The target was a DUF3168 domain-containing protein from Actinomycetes.

Target sequence: MTESAARAQLLQHLTETLRNLPAGSALVRLHPDLPKAAFNAGATVRFEHDLADVDETIVPARFNIAYWVSGLSPADSDRNFDLLLEAWRDSGWRTNATRDAGPRAGYADTIDGFHLALQQSVQGYLSLHGSTPRFWPGPDEGSPLPDRIDHPA

Starting minibinder: DRWTIRVRDKSDRLPIFVFPNVDGDTVTVDIDFEVYEFELERVAGDPDRVRFRIDDNEYTARRR

Predicted structure:
């Protein structure tokens, strides 16, 4: 799997996840209520190696990115959290959630090896995080993922 | 402000989630949802590159 293919498939998983939330919701890097908490455009992580002796095609990497869920009331946060985790379970993905009081976190492993996480802030804002399987980097890094993903329905 | 991160990891494992952020002279890094905070140590002539260590792992992050 190339980086470009991994990022495209990650975008698809994030979009399909968003489909299970109420219409009018979106994924955004900068939430209008949280001006100091913007997410970056993603990160590619790989092992450090000596430049002279290592072919980059044999050094695995991951790509990860995060978005705020916009267009939902924080007062509905627990309901939307439960709705999303149920949707992940219904997709046949291995799903786990924290049982502690306070802010909640949920995680899913997709059948095709992607990692998803749903994080809840103390104020009830939800963020959706995605990470690819390991891929072999190459010359084509692909296009950036969008700053905003609108609800598909 | 996409990031490229190289990790020298003695355990031979890549983290699943890595979220660096630079705010003024402070670097915060969220690694698998554990948050670490460092004062920014500038590499001479390269404001887009930061280095940090967490446990036995060394990281070099570059903002693109």
């Amino acid at each position: 799997m190339t980086e470009s293919a991994a990022r495209a498939q990650l975008l698809q998983h994030l979009t399909e996840t968003l489909r299970n939330l109420p219409a009018g919701s979106a994924l955004v890097r900068l939430h209008p209520d949280l001006p100091k908490a913007a997410f970056n455009a993603g990160a590619t992580v790989r092992f450090e190696h000596d430049l002279a002796d290592v072919d980059e095609t044999i050094v695995p990497a991951r790509f990860n990115i995060a978005y705020w869920v916009s267009g939902l009331s924080p007062a509905d946060s627990d309901r939307n959290f439960d709705l999303l985790l149920e949707a992940w379970r219904d997709s046949g993905w291995r799903t786990n959630a924290t049982r502690d009081a306070g802010p909640r976190a949920g995680y899913a492993d997709t059948i095709d090896g992607f990692h998803l996480a749903l994080q809840q802030s103390v104020q009830g804002y939800l963020s959706l995080h995605g990470s690819t399987p390991r891929f072999w980097p190459g010359p084509d890094e692909g296009s950036p993922l969008p700053d905003r993903i609108d609800h598909p329905a | 402000d996409r990031w490229t991160i190289r990790v020298r990891d003695k355990s031979d494992r890549l983290p699943i989630f890595v979220f660096p952020n630079v705010d003024g002279d402070t670097v915060t890094v969220d690694i698998d949802f554990e948050v670490y905070e460092f004062e920014l140590e500038r590499v001479a002539g390269d404001p887009d590159r930061v280095r940090f260590r967490i446990d036995d792992n060394e990281y070099t992050a570059r903002r693109r």

All structures and binding effects described here were computed, not measured.

It seemed from the prediction that p.Arg2Gly + p.Phe17Gln, when placed in the starting design, was very unfavorable to binding. In a binder loop, Phe17 had rested against target His115, Ala117 and His129 through Ser131. Glutamine traded most of that for a hydrogen bond to target His129 and contact with Asn64. Glycine at binder position 2 also gave up salt bridges to target Glu3 and Glu141. Either loss could have mattered, and neither swap was kept.

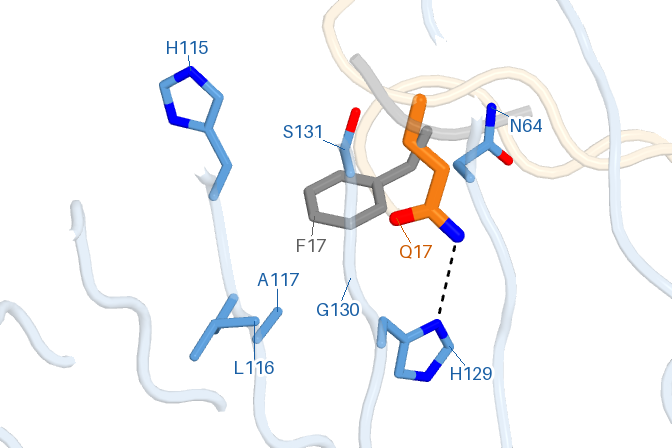
Binder p.Phe17Gln, old side chain gray and new one orange, with target residues including Asn64, His115 and His129 in blue. These views use one predicted model apiece and draw its polar contacts as dashes; the text goes by what most predictions agree on, which may be fewer bonds.

The next mutant was p.Leu14Val + p.Phe17Ser, and its predicted consequence for complex formation was a large loss. Binder Leu14 had spanned target Val45, Arg46, Phe47, Ala61 and Arg62, whereas the shorter valine reached only Phe47. Serine left the aromatic ring's site and lay against target Asn64. Shrinking both loop residues probably removed too much buried surface, so the starting design stayed.

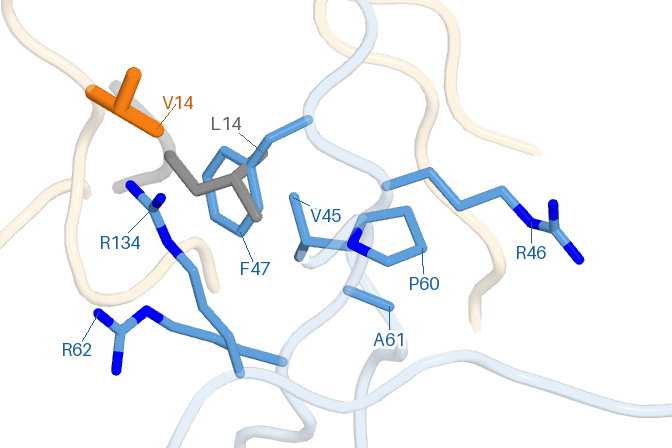
Binder p.Leu14Val with target Val45, Phe47, Ala61 and Arg62.

Given p.Asp12Asn + p.Phe33Ile + p.Arg64Glu, the mutant was expected to fall far short of the starting design. At binder loop position 33, isoleucine kept target Tyr107 and Gln119 but lost Ala117 and His129, suggesting that a flat ring covered this patch better. Binder Asn12 slipped off target Phe47, and reversing the binder's terminal side-chain charge ended its salt bridge to target Glu141. The three effects could not be separated.

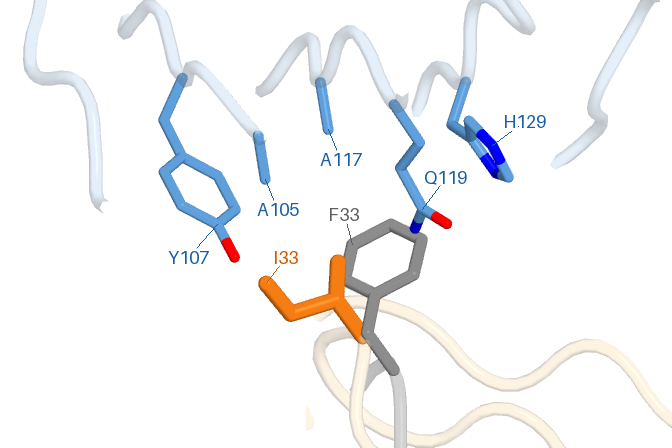
Binder p.Phe33Ile with target Tyr107, Ala117, Gln119 and His129.

In the model, p.Trp3Asn + p.Val18Thr appeared highly unfavorable to binding. Trp3, on the binder's first strand, had lain against target Asn40 and Ala43 while its backbone paired with Gly42 and Thr44. Val18, on the second strand, had touched target Val45. Both replacements were more polar, which plausibly weakened that packing, but the mutant could not be placed reliably enough to inspect.

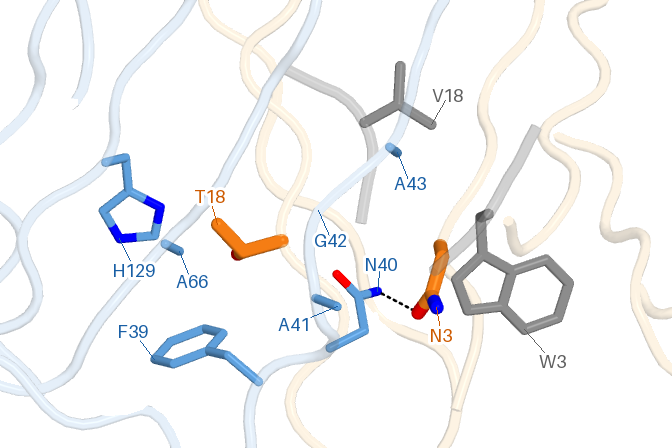
Binder p.Trp3Asn + p.Val18Thr with target Asn40, Gly42 and Ala43.

For p.Val18Gly + p.Arg64His, the computed effect on complex formation was a large loss. Binder Val18 had combined packing on target Val45 with a backbone hydrogen bond to Asn64, and glycine merely grazed both. Its flexibility may also have loosened the strand. Binder His64, meanwhile, did not maintain the bridge to target Glu141.

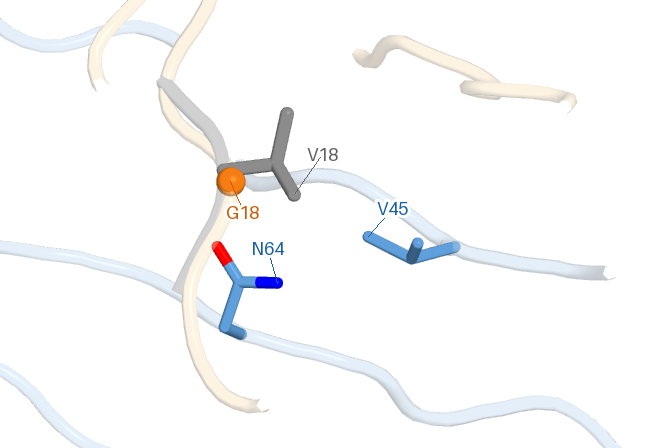
Binder p.Val18Gly with target Val45 and Asn64.

With p.Arg6Met + p.Arg13Val, the mutant was expected to bind less well than the best design so far, still the original. Methionine on the binder's first strand removed a positive charge beside target Arg46 and lay against Arg46 and Glu48. Binder Arg13 had only brushed target Phe47 and Arg134, and valine made no lasting contact. Nearby, binder Val7 and Asp12 lost target Phe47 and binder Leu14 lost target Val45, which may have outweighed any relief from repulsion.

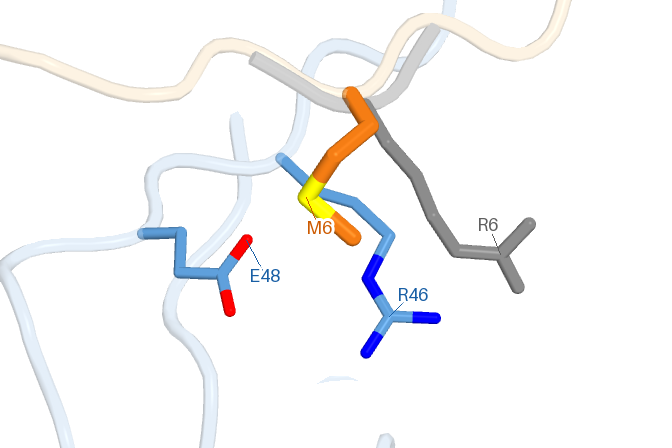
Binder p.Arg6Met with target Arg46 and Glu48.

Placing p.Pro15Tyr + p.Arg64His in the starting design seemed very damaging to predicted binding. Binder Pro15 had sat against target Val45, and binder Arg64 had paired with target Glu141. Proline restricts the backbone, so a bulky tyrosine might have disturbed the loop's shape. No trustworthy arrangement of the complex emerged to check that idea against.

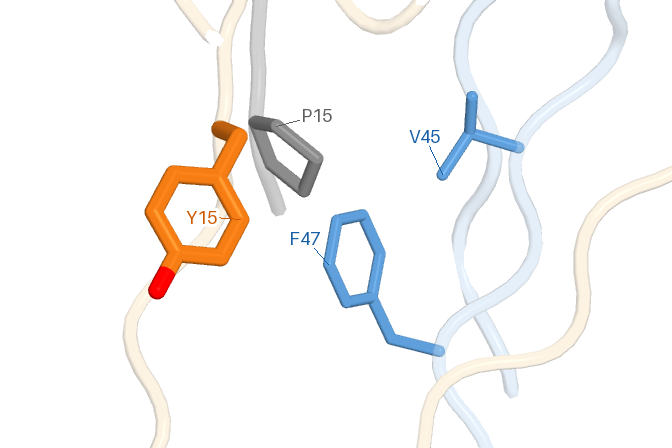
Binder p.Pro15Tyr with target Val45 and Phe47.

Then came p.Arg6Asp + p.Leu14Pro, whose modelled consequence for complex formation was essentially no difference. Binder Asp6 turned the repulsion with target Arg46 into a salt bridge, although it also sat near the negative Glu48. Binder Pro14 retained only target Phe47 from leucine's broad footprint. A gain and a loss may have cancelled, or both may have been small. Neither swap was carried forward from this mutant.

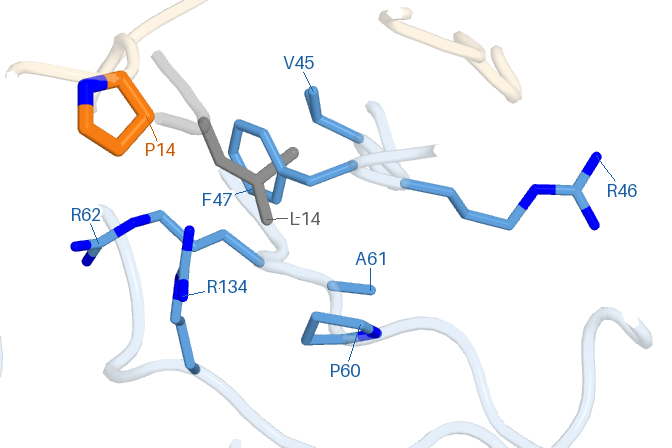
Binder p.Leu14Pro with target Val45, Arg46, Phe47 and Ala61.

Given p.Arg6Asp + p.Val18Ile + p.Phe19Asp, the mutant was expected to surpass the starting design in binding. Binder Asp6 again bridged to target Arg46, while Ile18 preserved the contact with target Val45 and the backbone bond to Asn64. Binder Asp19 exchanged phenylalanine's packing on target Asn64, Ile65, Ala66 and His129 for a hydrogen bond to Asn40. Better charge matching plausibly helped, though no swap was tested alone. All three entered the best design so far.

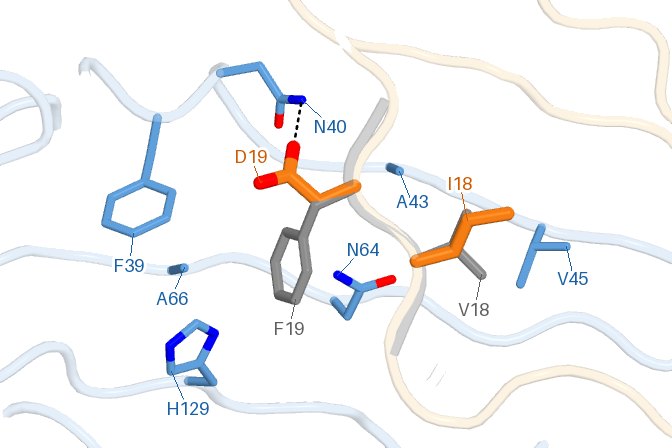
Binder p.Val18Ile + p.Phe19Asp with target Asn40, Val45, Asn64 and His129.

Added to that design, p.Ile5Tyr + p.Ile16Ser looked strongly unfavorable to computed binding. Binder Ile5 had covered target Val45 and paired its backbone with Thr44 and Arg46. Tyrosine lay against target Ala43 instead and kept only the Thr44 pairing. Binder Ser16 held its backbone bond to target Ser131 but lost the packing on His115. The branched, nonpolar side chains had probably helped seat both strand and loop.

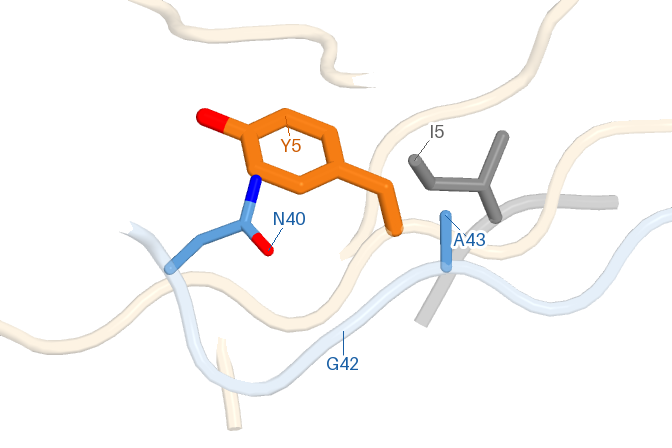
Binder p.Ile5Tyr with target Asn40, Gly42 and Ala43, the old binder overlaid on the new pose.

The predicted result of p.Arg2Tyr + p.Phe33Ser was a large loss in complex formation. Binder Tyr2 gave up the bridge to target Glu141 but hydrogen-bonded to Arg7 and Thr44 and packed more widely. Binder Ser33 replaced the ring's packing with hydrogen bonds to target Tyr107 and Gln119. Such bonds compete with water and may not have repaid the lost aromatic surface, a reading consistent with the earlier isoleucine mutant.

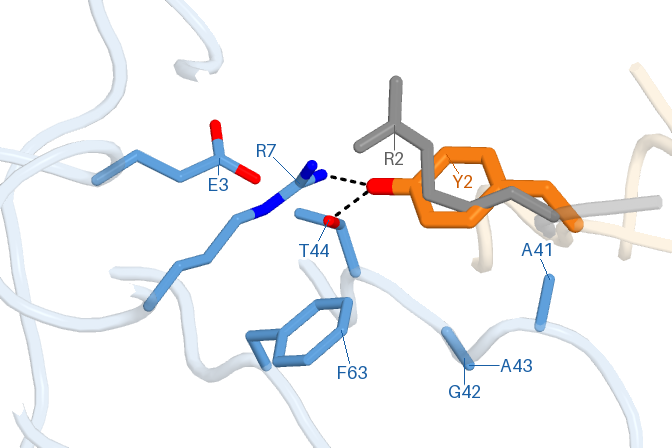
Binder p.Arg2Tyr with target Arg7, Ala41, Thr44 and Phe63.

Carrying p.Trp3Leu + p.Asp6Glu, the mutant was expected to bind far less well than the best design so far. Glutamate kept the charge that had suited target Arg46 but added length, while leucine offered target Asn40 and Ala43 less surface than tryptophan. The binder's placement was too uncertain to reveal new contacts. As with asparagine earlier, loss of the indole ring was a reasonable suspect.

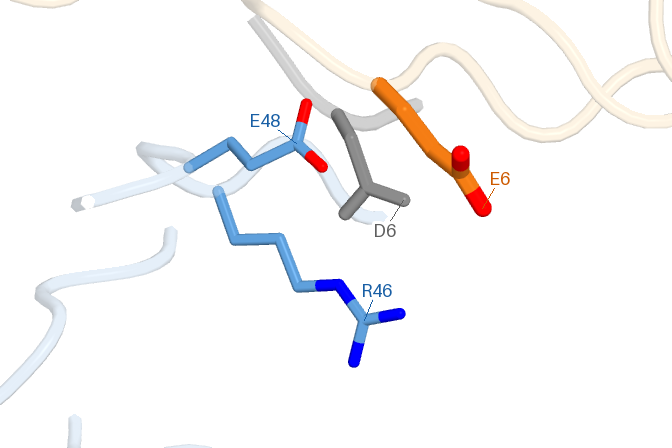
Binder p.Asp6Glu with target Arg46 and Glu48, the mutant overlaid on the earlier design's pose.

It seemed that p.Trp3Asn + p.Phe17Met, when modelled in the best design so far, was very unfavorable to binding. This removed two binder rings, one from target Asn40 and Ala43, the other from the target strands bearing His115 and His129. Methionine is hydrophobic, but flexible and not flat. Again no dependable pose emerged, so its share of the loss remained unknown.

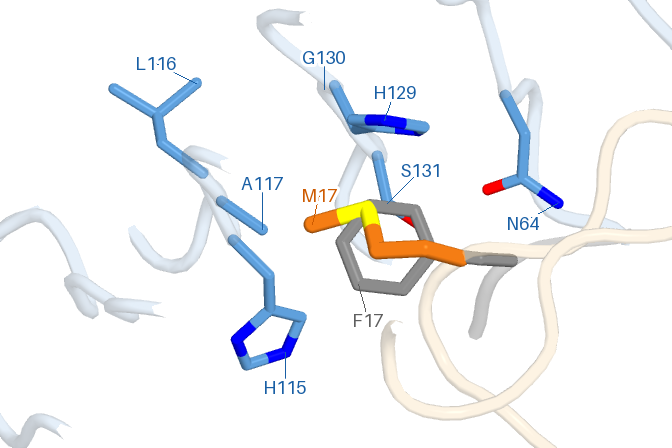
Binder p.Phe17Met with target His115, Leu116, Ala117 and His129.

For p.Arg2Glu + p.Arg8Lys, the predicted consequence for complex formation was a gain. Binder Arg2 had bridged to target Glu141 at the price of sitting near the positive Arg7. Glutamate paired with target Arg7 directly and kept touching Ala41. Binder Lys8 only skimmed target Glu48, and binder Asp12 gained a backbone hydrogen bond with target Arg134. The charge reversal looked the likelier contributor, and both swaps were kept.

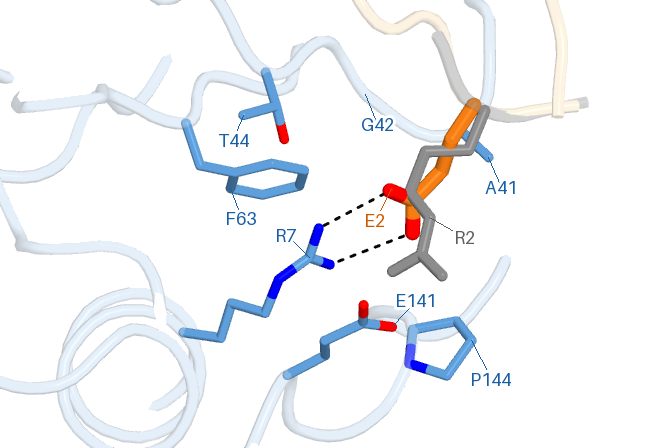
Binder p.Arg2Glu with target Arg7, Ala41 and Glu141.

Given p.Ala44Gly + p.Arg64Gln, the mutant was expected to outperform the best design so far. Binder Arg64 had likewise been bridging to target Glu141 while close to Arg7, and neutral glutamine engaged neither. Binder loop position 44 had no stable target contact before or after. Relief of repulsion was possible, but no new contact explained the gain. Both swaps went forward, casting doubt on Arg64's removal as the cause of earlier losses.

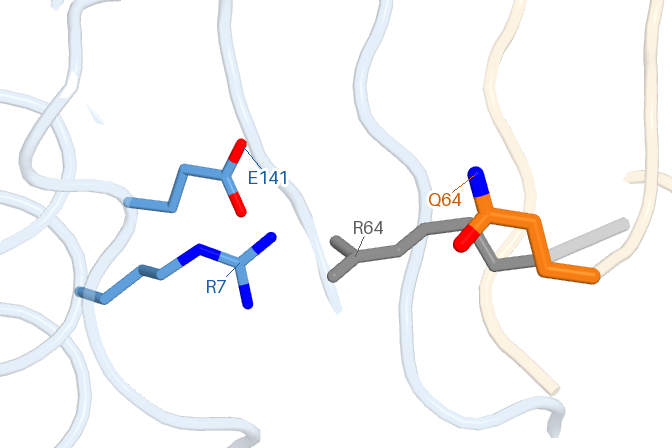
Binder p.Arg64Gln with target Arg7 and Glu141.

On this background, p.Glu2Leu + p.Thr60His appeared unfavorable to predicted binding. Binder Leu2 nestled against target Ala41 and Gly42 but could not form the salt bridge to Arg7. Position 60, on the binder's sixth strand, had no steady target contact in either form. The missing charge pair was the simplest explanation, although an effect on the binder's fold could not be excluded.

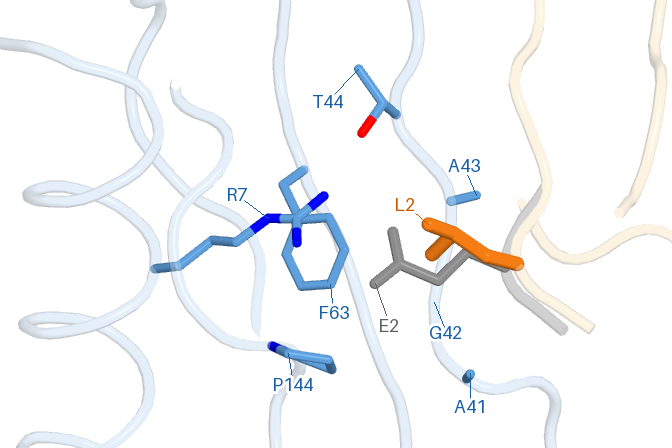
Binder p.Glu2Leu with target Arg7, Ala41 and Gly42.

The pair p.Leu14Ser + p.Phe17Tyr made no appreciable difference to computed complex formation. Binder Tyr17 retained most of phenylalanine's packing and hydrogen-bonded to the backbone of target His115 and Leu116. Binder Ser14 lost target Arg46 and Ala61, kept Phe47 and bonded to Arg134. Together with the earlier mutants, this suggested that a ring at 17 mattered more than bulk at 14. Neither swap was adopted.

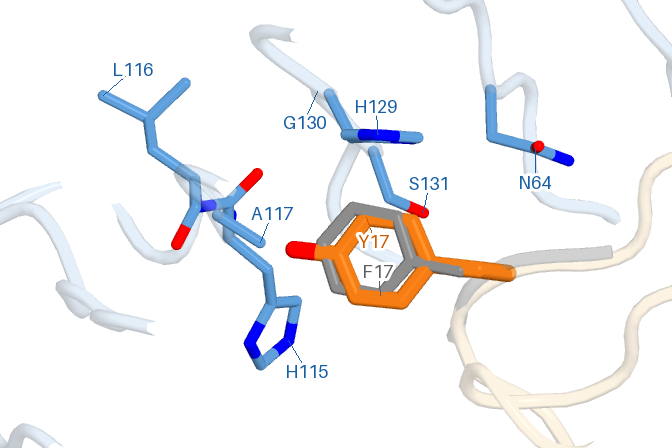
Binder p.Phe17Tyr with target His115, Leu116, Ala117 and His129.

With p.Glu2Arg + p.Asp6Arg, the mutant was expected to fall short of the best design so far. Both restored binder arginines found salt bridges, Arg2 with target Glu3 and Glu141, and Arg6 with target Glu56. However, they put positive charge back beside target Arg7 and Arg46. Pairing with those arginines was apparently worth more than reaching the surrounding glutamates.

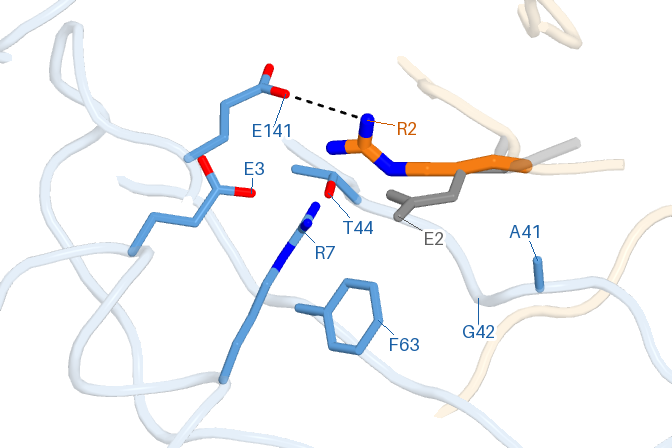
Binder p.Glu2Arg with target Glu3, Arg7 and Glu141.

The best design overall carried p.Arg2Glu + p.Arg6Asp + p.Arg8Lys + p.Val18Ile + p.Phe19Asp + p.Ala44Gly + p.Arg64Gln. It was predicted to bind far better than the start, with a confidently modelled interface.

Final sequence: DEWTIDVKDKSDRLPIFIDPNVDGDTVTVDIDFEVYEFELERVGGDPDRVRFRIDDNEYTARRQ

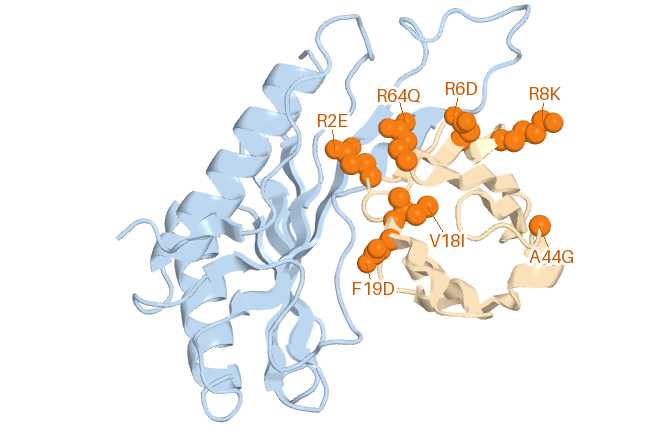
The final complex, target pale blue and binder pale orange, with side chains that differ from the start as orange spheres.

For this target, the predictions favored a binder whose first strand paired, through Trp3, Ile5 and Val7, with the target backbone from Gly42 to Glu48. They favored rings at three binder positions: tryptophan at 3 against target Asn40 and Ala43, phenylalanine or tyrosine at 17 against target His115 and His129, and phenylalanine at 33 against target Tyr107 and Gln119. Nonpolar binder residues Ile5, Pro15 and Ile18 covered target Val45, and binder Ile16 met target His115. Binder position 14 looked more forgiving, and 19 accepted an aspartate bonded to target Asn40.

They also favored acids at binder positions 2 and 6, facing target Arg7 and Arg46, and did not require a charge at binder position 64. Since the swaps always came in groups, these preferences remained inferences. The things to avoid, by the predictions, were positive charge beside those two target arginines, nonaromatic residues at binder positions 3, 17 and 33, and glycine, polar or oversized residues over target Val45.